Student: What are we starting from, and how does it sit?

The target is the putative septation protein SpoVG: MKVTDVRLRKIQTDGRMKALVSITLDDAFVVHDLRVIEGNSGLFVAMPSKRTPDGEFRDIAHPINSDMRQEIQDAVMKVYDETDEVIPDKNAQPSSDSEDNGSEEEA

The starting design is an 84-residue minibinder: LLILSKKDLEKLSLNEILEYAEKAKYYSYLYSRAIQVFIRKFGRERGLSEEDQMILYAMAPQAGPNPDERFREFMAYVEELMAQ

Backbone model:
């Protein structure tokens, strides 16, 4: 089983959730809501999870062997490192910097 | 190592749950159960955001090759949140 597509949106944030991810398996099956998270030893890929009615988290989908887990992590991290686009953190407050954006232009 | 239910774990202090989780980290289902109770109890007691609770859950080791390292990373984030 192979990851055949990765779609990833980086989040501009000081928090630990760095990206939202969707993967396609064998050109046939899509899994949404994977995340790239900054751990203390570097970035890792978290499986999509759902809060149950009793307040606990459960994975919606997960690999059942280490080869599949590694395949997912390698594929996602490759796209993460290649992606330059970011989206704003929805919880971030707007910047109030007073920087002058016309200080450069002149030909 | 005792097999504790969710109700048994809920009666323990946060530190007692973490001590149990450290011993259970080699047993995926016991560990996962302890971590879930910890996150719910810790999140409720500290007023943690849903994002912080989800990150704690994601950092909790699932079945994998390095239980000690994964527990250490989980604990590092717990300690970071306690310092806030």
């Amino acid at each position: 089983m192979k990851v055949t597509d990765v779609r990833l949106r980086k989040i501009q944030t000081d928090g630990r959730m760095k990206a939202l991810v969707s993967i396609t398996l064998d050109d046939a099956f899509v899994v949404h809501d994977l995340r790239v998270i900054e751990g203390n030893s570097g970035l890792f890929v978290a499986m999509p999870s759902k809060r149950t009615p009793d307040g606990e988290f459960r994975d919606i989908a997960h690999p059942i062997n280490s080869d599949m887990r590694q395949e997912i992590q390698d594929a996602v991290m490759k796209v993460y490192d290649e992606t330059d686009e970011v989206i704003p953190d929805k919880n971030a407050q707007p910047s109030s910097d007073s920087e002058d954006n016309g200080s450069e232009e002149e030909a | 190592l005792l097999i504790l239910s969710k109700k048994d774990l809920e009666k323990l202090s946060l530190n007692e749950i973490l001590e149990y989780a450290e011993k259970a980290k080699y047993y995926s289902y016991l560990y996962s159960r302890a971590i879930q109770v910890f996150i719910r109890k810790f999140g409720r007691e500290r007023g943690l955001s849903e994002e912080d609770q989800m990150i704690l859950y994601a950092m909790a080791p699932q079945a994998g090759p390095n239980p000690d390292e994964r527990f250490r990373e989980f604990m590092a984030y717990v300690e970071e949140l306690m310092a806030q």

Tutor: All structures and binding outcomes here come from a prediction model, not from measurement. Binder helix 4 forms the core, laying M54, I55, A58 and M59 across a target surface that includes I37, F44 and F57, while its Y57 hydrogen-bonds to target D59. Helix 3 meets target E56 and F57, and helix 5 reaches target loop residues R16 and S41. Each variant is compared with its parent, the best design so far.

Student: What do Q36->S and R40->L do in helix 3?

Tutor: They are predicted to be strongly deleterious. Binder Q36 hydrogen-bonds to the backbone of target F57, and R40 forms a salt bridge with target E56. Serine may be too short and leucine has no charge, but the model cannot place this variant reliably, so that is inference.

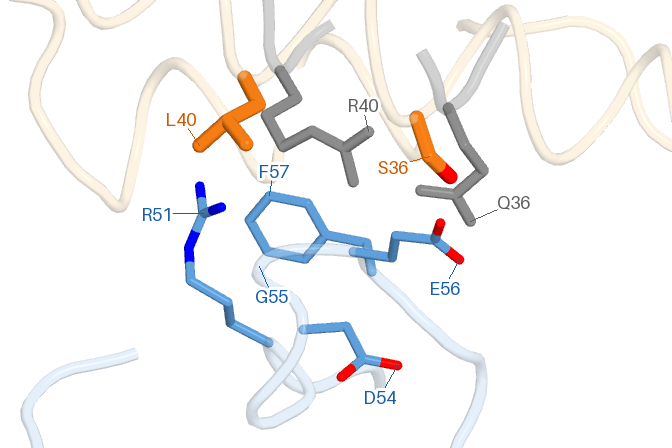
Q36->S and R40->L near target E56 and F57, with old side chains gray, new ones orange and target residues blue. In every panel, a dashed line is a polar contact in that particular model; some don't hold up in repeat predictions, and the text doesn't count them.

Student: And S32->E in helix 3 with Q62->N in helix 4?

Tutor: This variant is more likely to bind, by the model, and becomes the parent. Binder position 62 trades hydrogen bonds to target D59 and R69 for packing against F44, while E32 only grazes target R58. Binder E73 also gains contact with target N40, though R40 loses its salt bridge. Neither replacement can be credited alone.

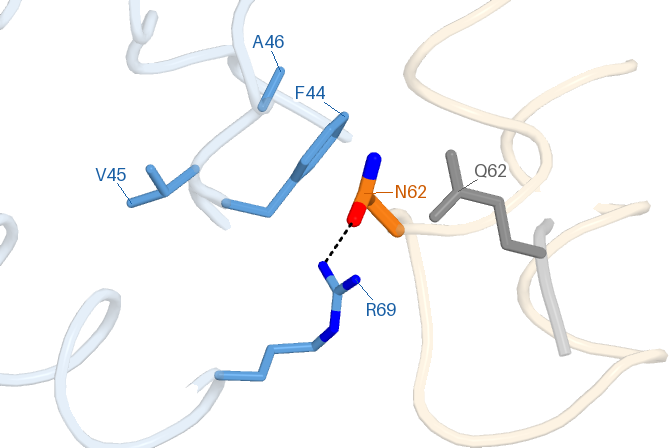
Q62->N near target F44, A46 and R69, with the old binder laid onto the new pose.

Student: What about A58->M in helix 4 with Y77->W in helix 5?

Tutor: The pair is predicted to be strongly deleterious. Binder A58 lightly touches target I37, F44 and A46; methionine presses against R35, I37 and A46. Either ring at binder position 77 rests on target R16. Binder Y57 loses its bond to the target D59 backbone, so the added bulk may disturb the fit.

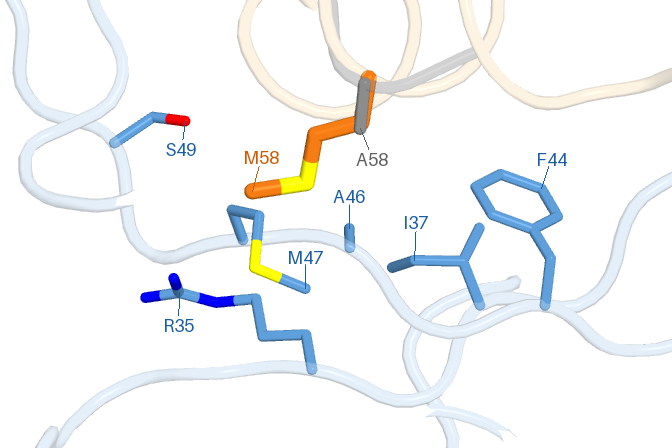
A58->M among target R35, I37, F44 and A46.

Student: How do E50->D and N62->I fare in helix 4?

Tutor: By the model, binding becomes less likely. Binder position 50 exchanges packing against target F57 for a salt bridge with R51, but I62 loses hold of target F44. Binder Y57 and E73 also lose bonds to the target backbone, perhaps outweighing the gain.

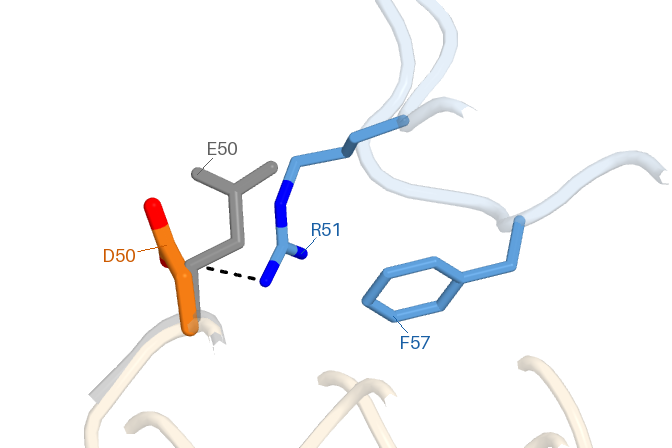
E50->D beside target R51 and F57.

Student: And A58->S with E73->L?

Tutor: That is predicted to be strongly deleterious. Serine makes the same light contacts as alanine. In helix 5, binder E73 hydrogen-bonds to the target loop at N40 and S41, which a leucine side chain cannot do, and L73 makes no lasting contact. Binder N62 also leaves target F44.

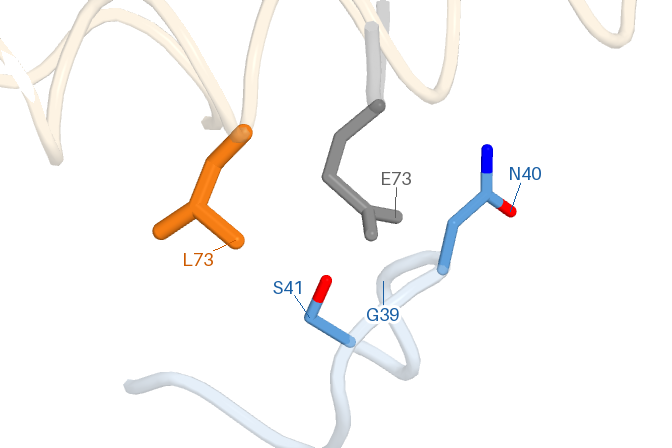
E73->L by target G39, N40 and S41.

Student: What happens with Y57->L and E73->A?

Tutor: The variant is far less likely to bind, by the model. Binder L57 keeps contact with target F57 but loses tyrosine's packing against S49 and hydrogen bonds to D59. Binder A73 touches target N40 without bonding. Either loss of polar contacts could be responsible.

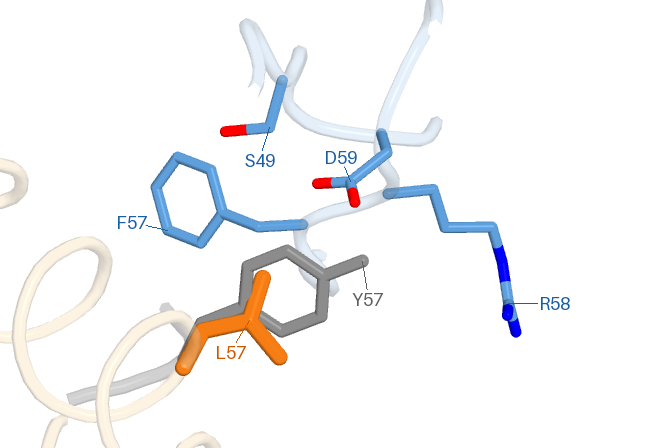
Y57->L near target S49, F57 and D59.

Student: Suppose helix 4 takes E51->Y and Y57->R.

Tutor: The prediction is strongly deleterious. Binder Y51 stays against target M17 and adds backbone bonds to R16 and M17. Binder R57 replaces tyrosine's hydrogen bonds to target D59 with a salt bridge, and bonds to the F57 backbone. Although binder Q53 loses its bond to target R51, these contacts do not readily explain so large a drop.

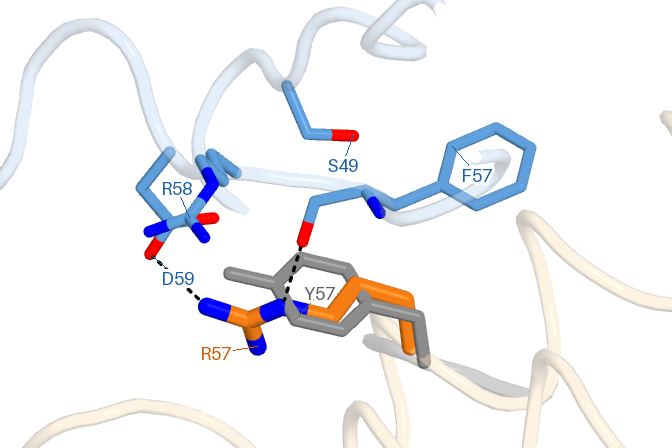
Y57->R near target S49, F57 and D59.

Student: What does P61->M do alone?

Tutor: It is predicted to be beneficial and is carried forward. Neither residue makes lasting target contact. Binder E50 gains packing against target R51 while Y57 loses some contacts, which leaves the benefit unexplained. Proline lacks a backbone hydrogen-bond donor, so replacing it may let helix 4 settle better.

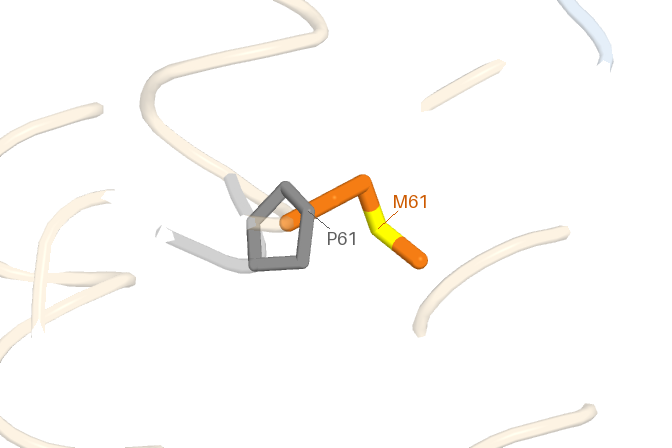
P61->M, with no target residue close enough to draw.

Student: And A63->L, in the loop after helix 4, with Y77->E?

Tutor: Together they are predicted to be deleterious. Binder position 63 shifts from target F44 to R69. Binder E77 forms a salt bridge with target R16, but E80 loses its own, so the new charge pair may merely displace an existing one.

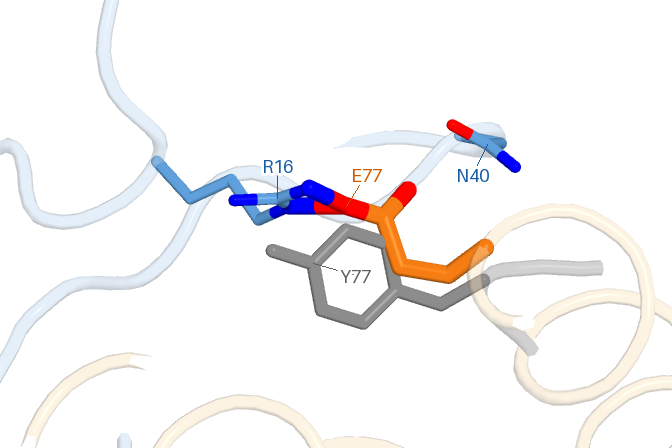
Y77->E near target R16 and N40.

Student: How about M59->N in helix 4?

Tutor: The model makes this variant less likely to bind. Methionine spans target R16 and F44, whereas asparagine reaches only F44, and binder Y57 loses a hydrogen bond to target D59. A long, nonpolar side chain seems to suit this surface.

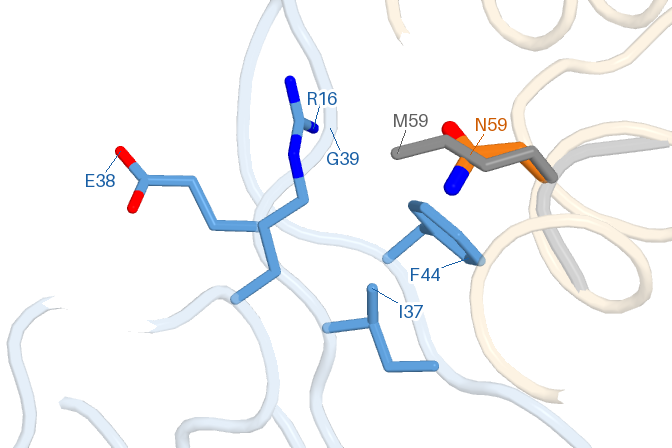
M59->N near target R16, I37 and F44.

Student: What comes of Q36->W with Y77->D?

Tutor: They are predicted to be strongly deleterious. No dependable arrangement emerges, so the new contacts are unknown. Tryptophan may fit poorly where glutamine bonds to target F57, and aspartate has no ring to lay against target R16.

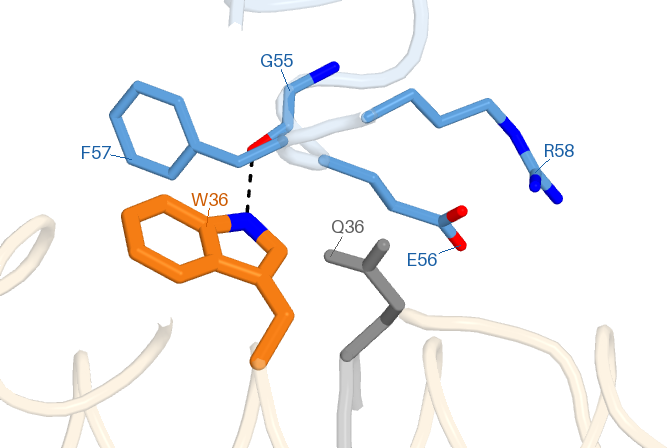
Q36->W near target E56, F57 and R58.

Student: And Q36->Y with I55->W?

Tutor: Binding is much less likely, by the model. Binder Y36 bonds to the target backbone at D54 instead of F57. W55 keeps isoleucine's target partners, R16 and I37, but binder E51 and M54 come away from target M17, suggesting that the larger rings shift helix 4.

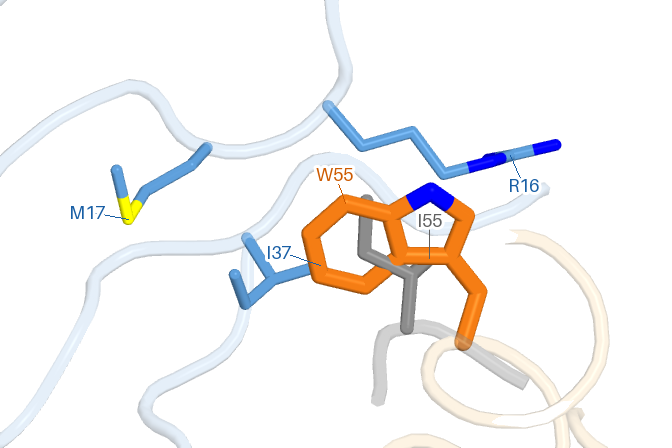
I55->W beside target R16, M17 and I37.

Student: What about R40->V with E73->Q?

Tutor: This is predicted to be neutral, and the parent stays. Binder V40 touches target G55 instead of pairing with E56. Binder Q73 keeps the backbone bond to target N40 but not the bonds to S41. Neither charge appears essential in this combination.

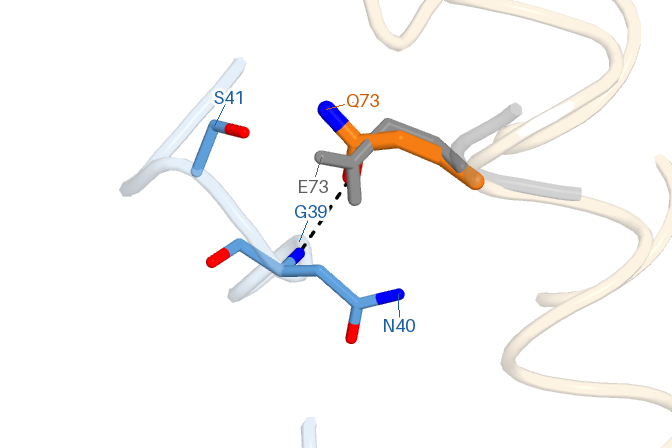
E73->Q by target G39, N40 and S41.

Student: And A63->L by itself?

Tutor: The replacement is predicted to be deleterious. Alanine sits against target F44, while leucine finds no stable partner. Both variants carrying L63 lose that contact, so this loop position probably needs a small residue.

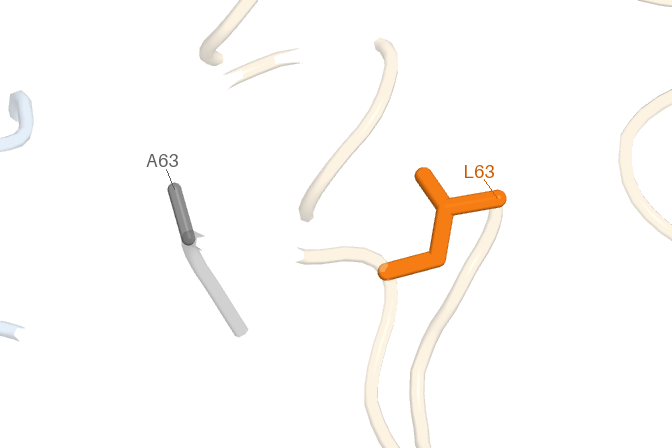
A63->L, with the old binder laid onto the new pose and no target residue close enough to draw.

Student: What do E50->R and I55->P do?

Tutor: They leave the design far less likely to bind, by the model. Binder R50 puts a positive charge beside target R51, where glutamate forms a salt bridge. Binder P55 loses contact with target I37 and may distort helix 4. Either could be costly.

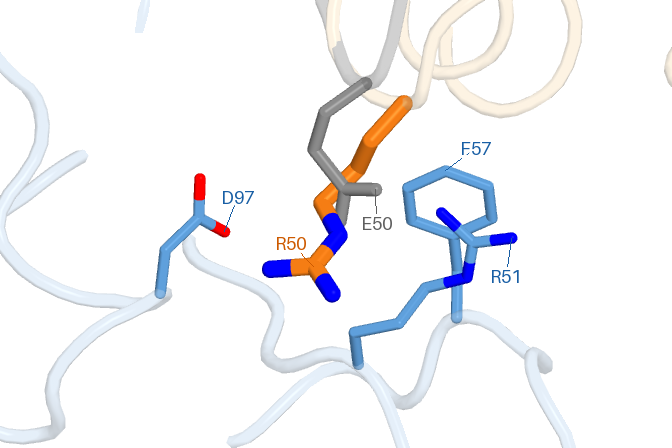
E50->R near target R51, F57 and D97.

Student: How does Q36->K with N62->F fare?

Tutor: It is predicted to be deleterious. Binder K36 only brushes target E56 and F57, losing the backbone bond. Binder F62 adds target M47 to its packing against F44 and A46, but gives up a hydrogen bond to R69. The extra packing apparently does not compensate.

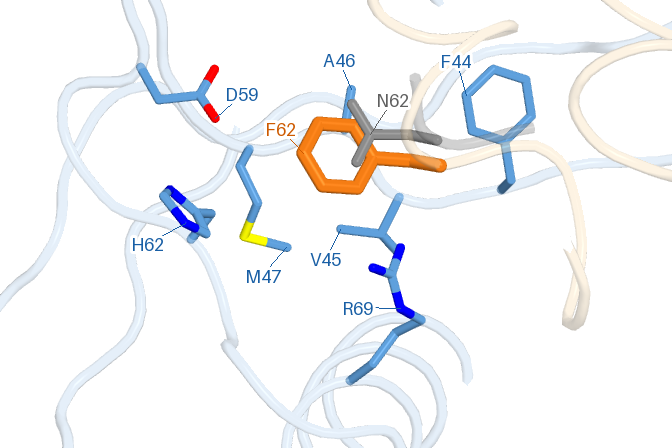
N62->F among target F44, A46, M47 and R69.

Student: And Q36->N with Y77->F?

Tutor: The pair is predicted to be beneficial, and both are kept. Binder N36 preserves the bond to the target F57 backbone with a shorter amide, and F77 still lies against target R16, suggesting that the hydroxyl is dispensable. Binder N62 gains a bond to target D59, while Y57 switches from that residue's side chain to its backbone. The two replacements' effects cannot be separated.

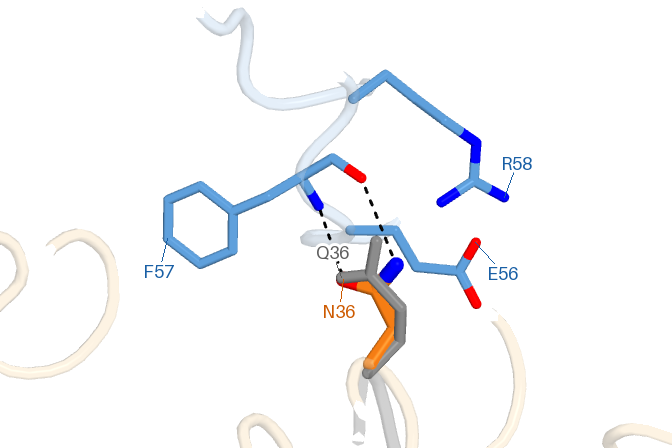
Q36->N beside target E56, F57 and R58.

Student: Which design is best overall?

Tutor: That last variant, which carries S32->E, Q36->N, P61->M, Q62->N and Y77->F. It has a confidently modelled interface and is predicted to be far more likely to bind than the start.

Its sequence is: LLILSKKDLEKLSLNEILEYAEKAKYYSYLYERAINVFIRKFGRERGLSEEDQMILYAMAMNAGPNPDERFREFMAFVEELMAQ

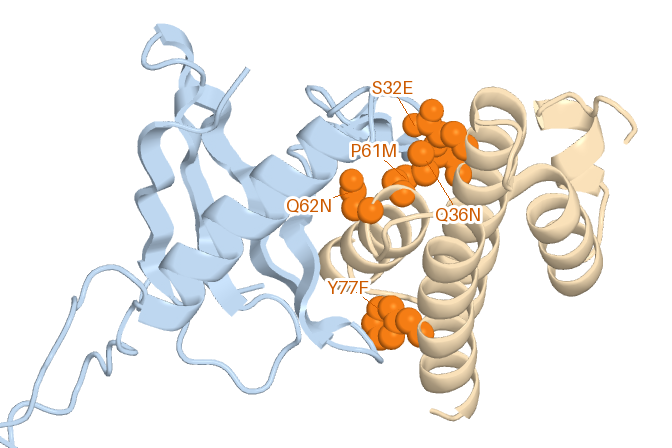
The final complex, with the target pale blue, the binder pale orange and side chains that differ from the start as orange spheres.

Student: So what does this target want from a binder?

Tutor: The predictions favor a helix with nonpolar M54, I55 and M59 over target F57, I37 and F44, small residues at binder positions 58 and 63, and a tyrosine at 57 to reach target D59. Methionine is preferred to proline at binder position 61.

Around that core, they favor short amides at binder positions 36 and 62, a hydrogen-bonding side chain at 73 for target N40, phenylalanine at 77 against target R16, and acids at 50 and 80 facing target R51 and R16. They disfavor bulky rings at binder position 36, proline or tryptophan at 55, positive charge at 50 and nonpolar residues at 73. Most of these preferences come from paired replacements; only those at 59, 61 and 63 rest on single ones.